User: The target is a NUDIX domain-containing protein from Actinomycetes: MTEPTRRVASYGVCVSDGALLMVVVTDPTDGQETRTLPGGGVDPLEDPVDTVIREVAEETGRTAQVVRLLGVDSRVIPAHDAVRGVPHQNIGIFYEVSLTDSDRDLRAEASGDTRKPSWIPLDQVTSLRRSGLVDVGRRLLETRPATGHFPDPPCPGDNPLIRH

The starting binder is a nanobody: EVQLVESGGGVVQPGGSLRLSCAASGFTVSDVITSWVRQAPGKGPEWVSYIEPGDGSTRYADSVKGRFTISRDNSKNTLYLQMNSLRPEDTALYYCAKPHYDGDDEQRLLSSQGTLVTVSS

Modelled complex:
């Protein structure tokens, strides 16, 4: 039997002037675009704080600093929904970040495969096709739970990774 | 538009064989991992098999290993499941699936309505 797989990722929640810093992920199999938080997988031997700083720079062209840890979220894809037939867990570490380079313009795309970074007004976020990570990050920033964890039970039989 | 359409299901006696087909459109089956999943009446879904893009390496659930063979025909953009030595416990709705990217680096299977296989004497 093959062991469950696990990924550790860091995500940045950056709010400035009522807008959330967001990026786009494009599904390579069908071209669908989904808005998400800047962030990504922790490289081997990398500190998760360094991960989120690196990912913001790569995806938006901006220099970030970590303001605080917001929380840790665990999502599990059961074996029958996972591409390799074993359960998959993503452990997401969410940081509040701020931009330190005073340039508010986001980097223009440098290649054909792009992240399309943008500031999205907070009141418009819920109308976007977006990763559930966006809603997790926003809730953590808004509620600041002492444990860094959502106390609500999961929704049975539904995976809310994509919102619309 | 991405579509996956299964066919080839039916009623067969124990020890029999069936070949399931999954015609794909909107993506290329050889570019991504593709899978078969089944759901028996009254039970949860069970992953059956996948085939890798490129070299076509395959993997099987222990319950079907040696009896089932996954394959693809790239010229027809079609995935297959050859099922031999069928047993009553293979009775299920069989559906094919492709990956879809539903956020950051998380990938889930996207599947369709499936084709019913009934193994009974």
């Amino acid at each position: 039997m093959t062991e469950p797989t696990r990924r550790v990722a860091s995500y940045g929640v950056c709010v400035s002037d009522g807008a959330l810093l967001m990026v786009v992920v494009t599904d390579p199999t069908d071209g669908q675009e989904t808005r998400t938080l800047p962030g990504g997988g922790v490289d081997p031997l990398e500190d998760p704080v360094d991960t989120v700083i690196r990912e913001v720079a790569e995806e938006t062209g901006r220099t970030a600093q970590v303001v605080r840890l917001l929380g840790v979220d665990s999502r599990v894809i059961p074996a029958h929904d996972a591409v390799r037939g074993v359960p998959h867990q993503n452990i997401g570490i969410f940081y509040e970040v701020s931009l330190t380079d005073s340039d508010r313009d986001l980097r223009a795309e440098a290649s054909g495969d792009t992240r399309k970074p943008s500031w999205i007004p907070l009141d418009q976020v819920t109308s976007l096709r977006r990763s559930g990570l966006v809603d997790v990050g926003r809730r953590l920033l808004e509620t600041r739970p002492a444990t860094g964890h959502f106390p609500d039970p999961p929704c049975p039989g539904d995976n809310p990774l994509i919102r619309h | 538009e991405v579509q996956l359409v299964e066919s080839g299901g039916g009623v067969v006696q124990p020890g029999g064989s069936l070949r399931l087909s999954c015609a794909a459109s909107g993506f290329t089956v050889s570019d991504v991992i593709t899978s078969w999943v089944r759901q028996a009446p009254g039970k949860g879904p069970e992953w059956v098999s996948y085939i890798e893009p490129g070299d076509g390496s395959t993997r099987y659930a222990d319950s079907v290993k040696g009896r089932f063979t996954i394959s693809r025909d790239n010229s027809k953009n079609t995935l297959y499941l050859q099922m031999n030595s069928l047993r009553p416990e293979d009775t299920a709705l069989y559906y094919c699936a492709k990956p879809h990217y539903d956020g950051d680096d998380e990938q889930r299977l996207l599947s369709s309505q499936g084709t019913l296989v009934t193994v009974s004497s």

Where do they meet?

Reply: The nanobody's third binding loop, CDR3, lies against target Arg7, Tyr11, Asp27, Asp81 and Leu161. Other binder residues reach the target loops carrying Thr29, Asp30, Val83 and Arg84. Numbering is sequential along each chain, with no antibody scheme. Structures and binding changes alike are computed predictions, not lab measurements.

User: What does changing binder Asp104 to Tyr do?

Reply: The mutant ranks higher and becomes the running best. In CDR3, Asp104 forms a salt bridge with target Arg7 and a hydrogen bond with Tyr11. Tyrosine packs against both, reaches Thr36 and Gly40, and hydrogen-bonds to the backbones of Leu37 and Gly39. Filling this space probably outweighs the lost charge pair.

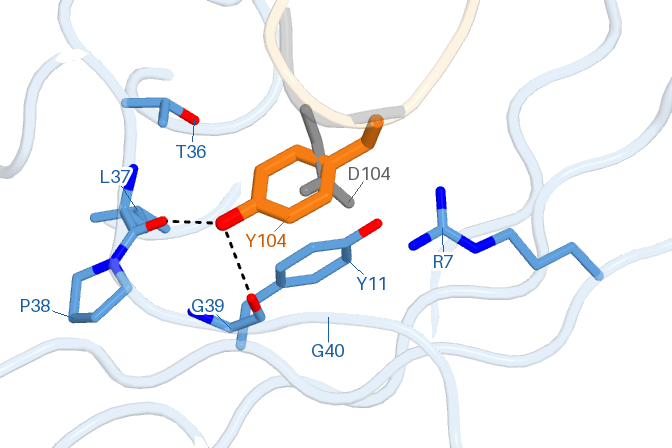
Asp104 to Tyr, with the old side chain gray, the new one orange, and target residues including Arg7, Tyr11 and Gly39 blue. In every panel, a dashed line is a polar contact in that particular model; the text follows the consensus of the predictions, so the two can differ.

User: And nearby Asp102 to Ile?

Reply: It ranks lower. In the running best, Asp102 pairs with target Arg75 and hydrogen-bonds to Ser131. Isoleucine offers only packing, against Ser131 and Ile162, and binder Asp105 also loses its salt bridge to Arg75.

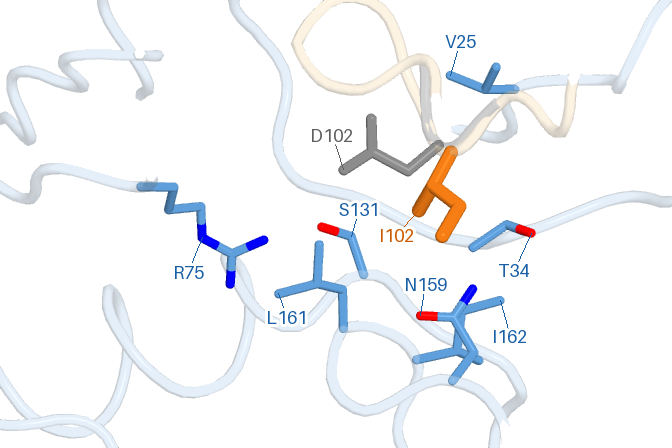
Asp102 to Ile, near target Arg75, Ser131 and Ile162.

User: What about Glu52 to Trp with Pro99 to Ser?

Reply: That is a large predicted loss. Glu52 in CDR2 pairs with target Arg84, and Pro99 at the start of CDR3 rests on target Val83. The mutant cannot be placed reliably, so its contacts are unknown, and neither change can be singled out.

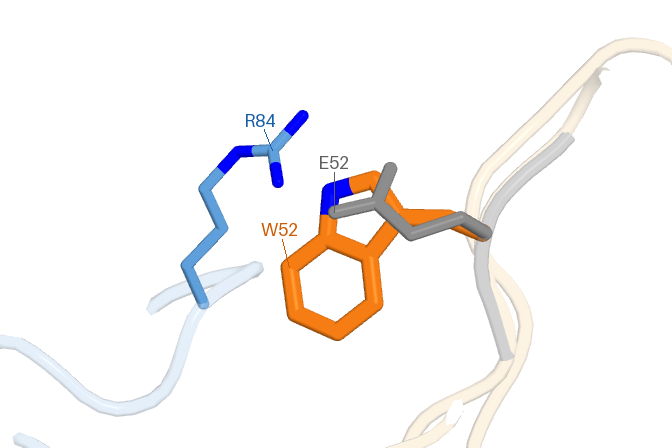
Glu52 to Trp, laid onto the earlier pose beside target Arg84.

User: Asp102 to Ser together with Arg108 to Asn?

Reply: The ranking is essentially unchanged, and neither change is kept. Arg108, late in CDR3, hydrogen-bonds along the target backbone from Ala79 to Val83, whereas asparagine packs against Ile77. Ser102 gives up the bonds to target Arg75 and Ser131. New contacts, including a hydrogen bond from binder Asp105 to target Asn90, may compensate.

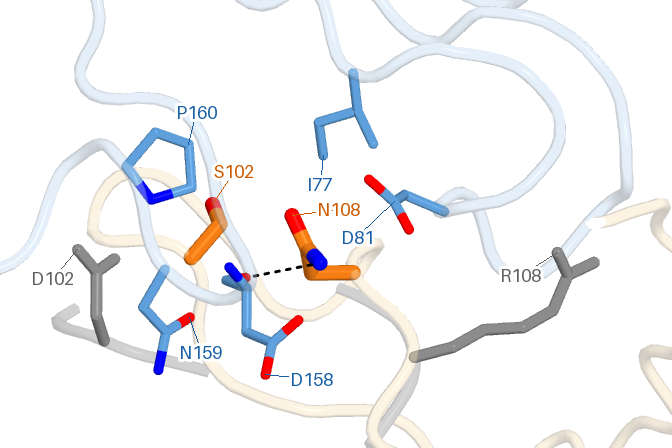
Arg108 to Asn and Asp102 to Ser, with the old binder laid onto the new pose near target Ile77 and Asp81.

User: How does Pro99 to Ile fare alone?

Reply: It ranks far lower. Proline sits against target Val83, but this mutant has no dependable pose to compare. Since both mutants lacking Pro99 behave this way, its rigid ring may help shape CDR3.

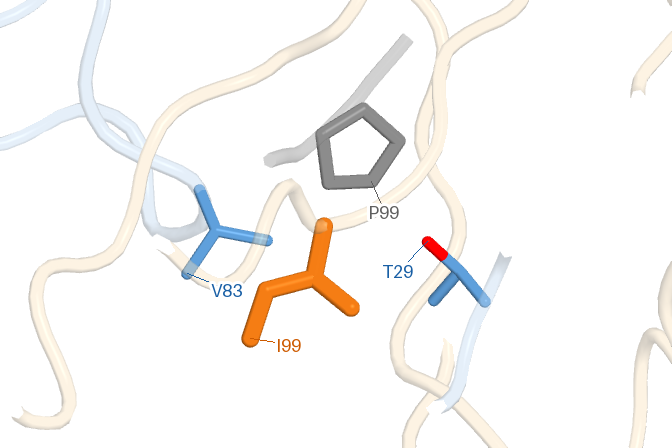
Pro99 to Ile, beside target Thr29 and Val83.

User: What if Arg108 goes to Glu?

Reply: This is expected to reduce affinity sharply. The pose shifts, and although glutamate pairs with target Arg75, it loses arginine's backbone bonds and lies close to target Asp81. Repulsion between those two negative charges probably contributes.

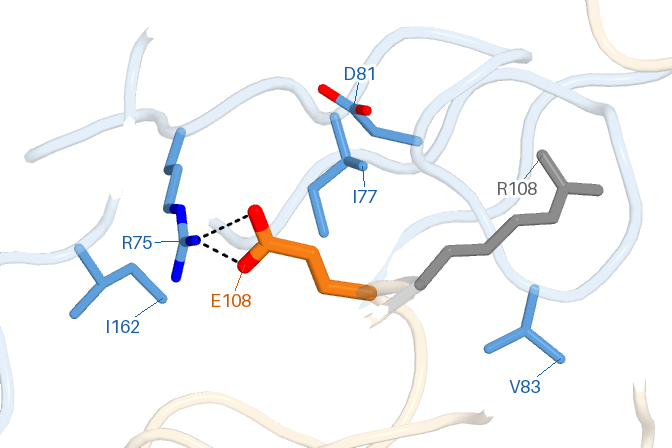
Arg108 to Glu, with the old binder laid onto the new pose near target Arg75 and Asp81.

User: And Asp102 to Leu?

Reply: The predicted loss is large. Leucine only grazes target Thr34 and Ser131, and the salt bridges from binder positions 102 and 105 to target Arg75 both disappear. Like isoleucine, it seems a poor substitute for a polar group here.

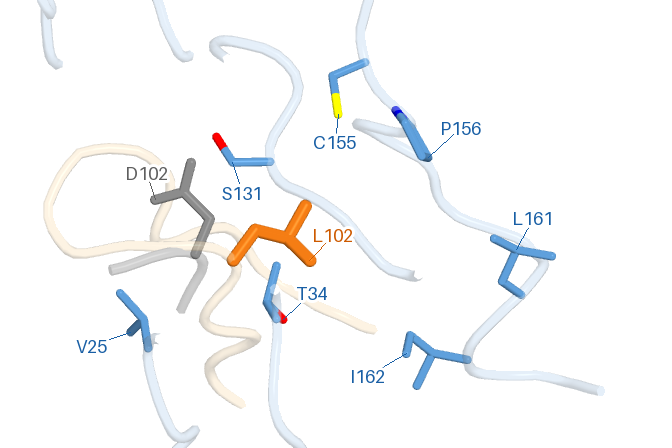
Asp102 to Leu, near target Thr34, Ser131 and Leu161.

User: What about Tyr104 to Leu with Asp105 to Met?

Reply: The pair ranks lower. Leu104 keeps the backbone bond to target Arg7 and touches Leu133 and Leu161, but lacks tyrosine's hydrogen-bonding hydroxyl. Met105 makes little contact, where aspartate bonds to target Arg75 and His88. Either change could be responsible.

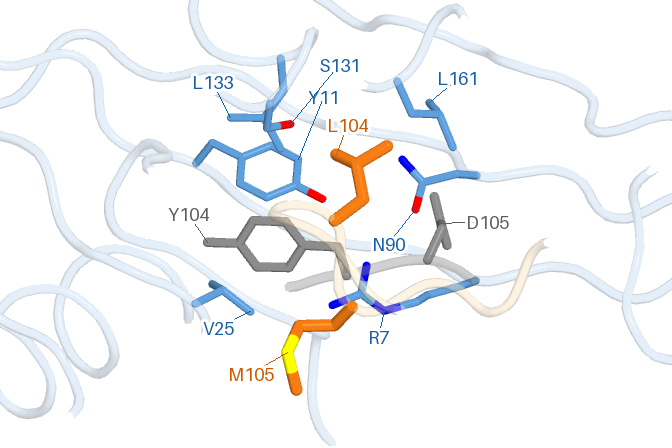
Tyr104 to Leu and Asp105 to Met, among target Arg7, Tyr11, Leu133 and Leu161.

User: Ser35 to Asp, combined with Arg108 to Leu?

Reply: Together they are expected to hurt badly. Ser35, just past CDR1, only brushes target Val83, while aspartate gains a salt bridge to Arg84. Leu108 keeps contact with target Val83 but loses the backbone bonds. The binder docks differently, which makes the two effects hard to separate.

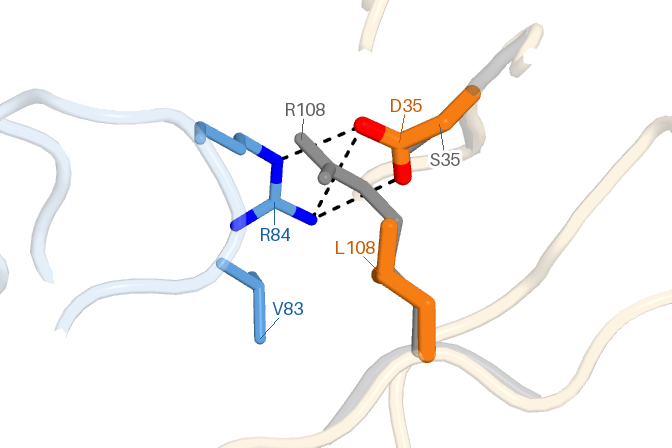
Ser35 to Asp and Arg108 to Leu, with the old binder laid onto the new pose beside target Val83 and Arg84.

User: What does Tyr101 to Arg do?

Reply: It falls far below the running best. In CDR3, Tyr101 packs against target Asp27 and Pro28 and makes a backbone hydrogen bond to Asp27. Arginine trades these for contact with Val25. Binder Asp102 and Asp105 also let go of target Arg75, suggesting that the tyrosine helps seat the whole loop.

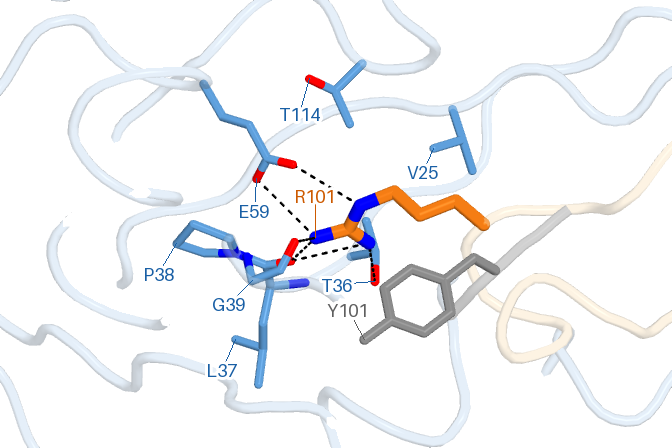
Tyr101 to Arg, with the old binder laid onto the new pose near target Val25, Thr36 and Glu59.

User: And its neighbour, His100 to Val?

Reply: This is a predicted gain, and Val100 joins Tyr104 in the running best. Histidine and valine both lie against target Ile162, so that contact does not explain it. The benefit may be indirect, as hydrogen bonds appear from binder Gly103 to target Arg115 and from binder Gln107 to the backbone of target Leu161.

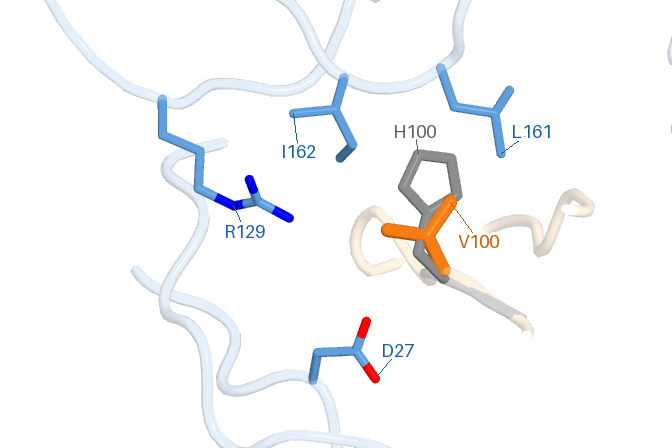
His100 to Val, near target Asp27, Leu161 and Ile162.

User: With Val100 in place, how does Asp102 to Ile fare?

Reply: It ranks far lower. Isoleucine touches target Asp27 instead of bonding to Arg75 and Ser131. The pose shifts, and binder Phe27 and Lys98 lose their packing against target Asp30.

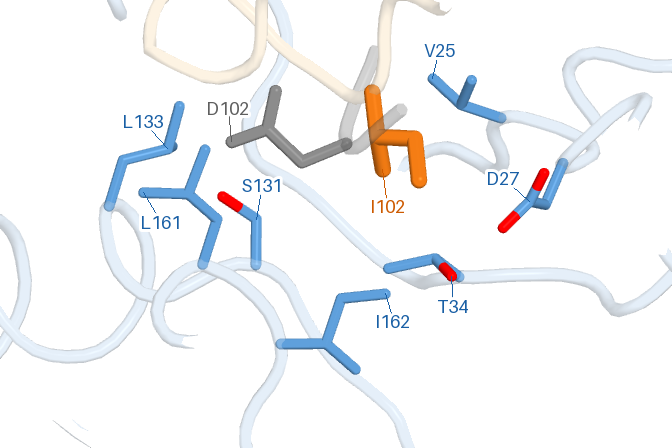
Asp102 to Ile, near target Asp27, Ser131 and Leu161.

User: What about Tyr50 to Lys with Arg108 to Gly?

Reply: The combination is expected to hurt. Tyr50, at the edge of CDR2, rests on target Arg84. In the mutant's different pose, lysine pairs with target Asp30 but approaches the similarly charged Arg129. Gly108 leaves the target's His80 to Val83 stretch and merely skims Pro28. Each change's share of the loss is unclear.

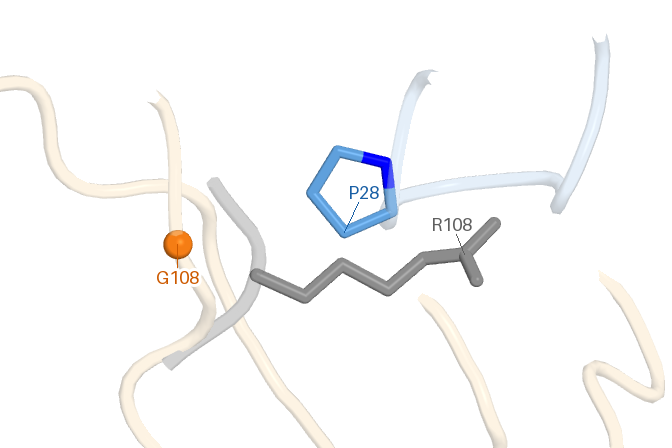
Arg108 to Gly, with the old binder laid onto the new pose beside target Pro28.

User: And Asp102 to Asn?

Reply: Predicted affinity drops steeply. Asparagine is about the same size but uncharged, and it contacts target Ile162 without bonding to Arg75 or Ser131. Charge therefore seems to matter in this setting, although the earlier Ser102 and Asn108 pair suggests its loss can be offset.

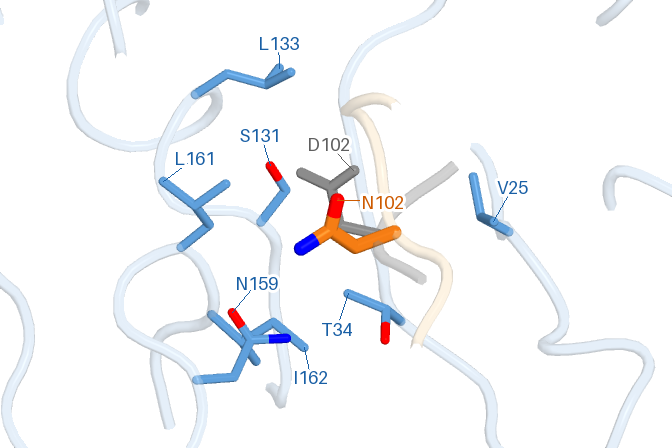
Asp102 to Asn, near target Ser131, Leu161 and Ile162.

User: How about Pro99 to Lys?

Reply: The mutant ranks far lower. Lysine still touches target Val83 but loses proline's packing and backbone hydrogen bond with Thr29. The binder shifts, shedding contacts with target Asp30 and Arg84, which again fits a structural role for proline.

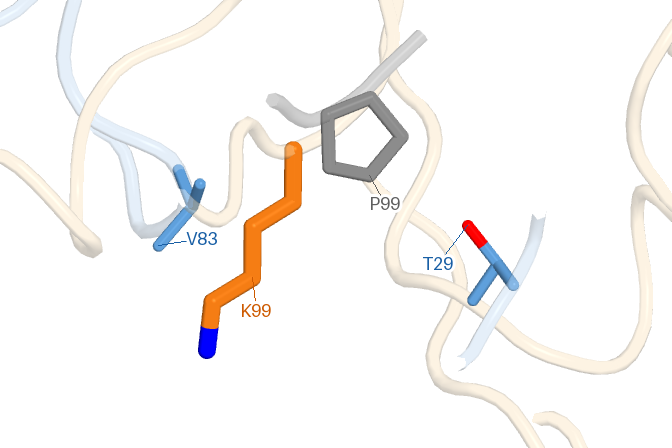
Pro99 to Lys, beside target Thr29 and Val83.

User: What happens with Ile33 to Pro and Arg108 to Thr?

Reply: The pair is expected to enhance affinity, and both changes are kept. In CDR1, Pro33 retains isoleucine's contact with target Val83 but not Arg84. Thr108 gives up arginine's backbone bonds and only brushes target Ile77, Asp81 and Val83. In the shifted pose, binder Ser35 and Trp47 hydrogen-bond to the backbone of target Val83, while binder Lys98 loses its salt bridge to target Asp30. The gain may come from this reseating, and neither change can be credited alone.

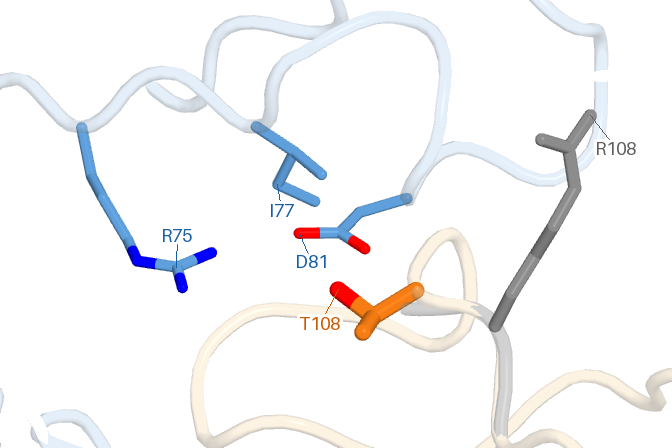
Arg108 to Thr, with the old binder laid onto the new pose near target Arg75, Ile77 and Asp81.

User: Which design is best overall?

Reply: The one carrying Pro33, Val100, Tyr104 and Thr108 ranks far above the start and has a confidently predicted interface. Its sequence is: EVQLVESGGGVVQPGGSLRLSCAASGFTVSDVPTSWVRQAPGKGPEWVSYIEPGDGSTRYADSVKGRFTISRDNSKNTLYLQMNSLRPEDTALYYCAKPVYDGYDEQTLLSSQGTLVTVSS

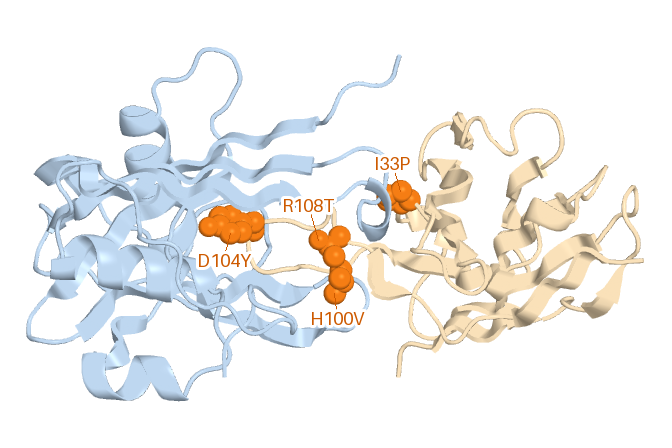
The final complex, with the target pale blue, the binder pale orange, and side chains that differ from the start as orange spheres.

User: What does this target want from a binder?

Reply: The predictions favor a CDR3 that combines aromatic packing with hydrogen bonds. In the final model, binder Tyr104 packs against target Tyr11, Arg75 and Leu133 and bonds to Asp73. Binder Tyr101 covers target Val25, Thr34 and Ile162, while binder Asp105 bonds to target His88 and Asn90. Rigid proline is favored at binder position 99, and valine over histidine at 100. Aspartate is preferred at 102, where every single replacement tried ranks lower, though its salt bridge is absent from the final pose.

A second patch centres on target Val83 and Arg84. Binder Pro33, Trp47, Tyr50 and Leu109 supply the packing, Ser35 and Gln107 add hydrogen bonds, and Glu52 offers an opposite charge to Arg84. Threonine at binder position 108 is supported only alongside Pro33.

The predictions argue against hydrophobic side chains at binder position 102, arginine at 101, replacing Pro99, and a negative charge at 108 beside target Asp81. They also show that a new salt bridge can come with a lower rank when the surrounding contacts are lost.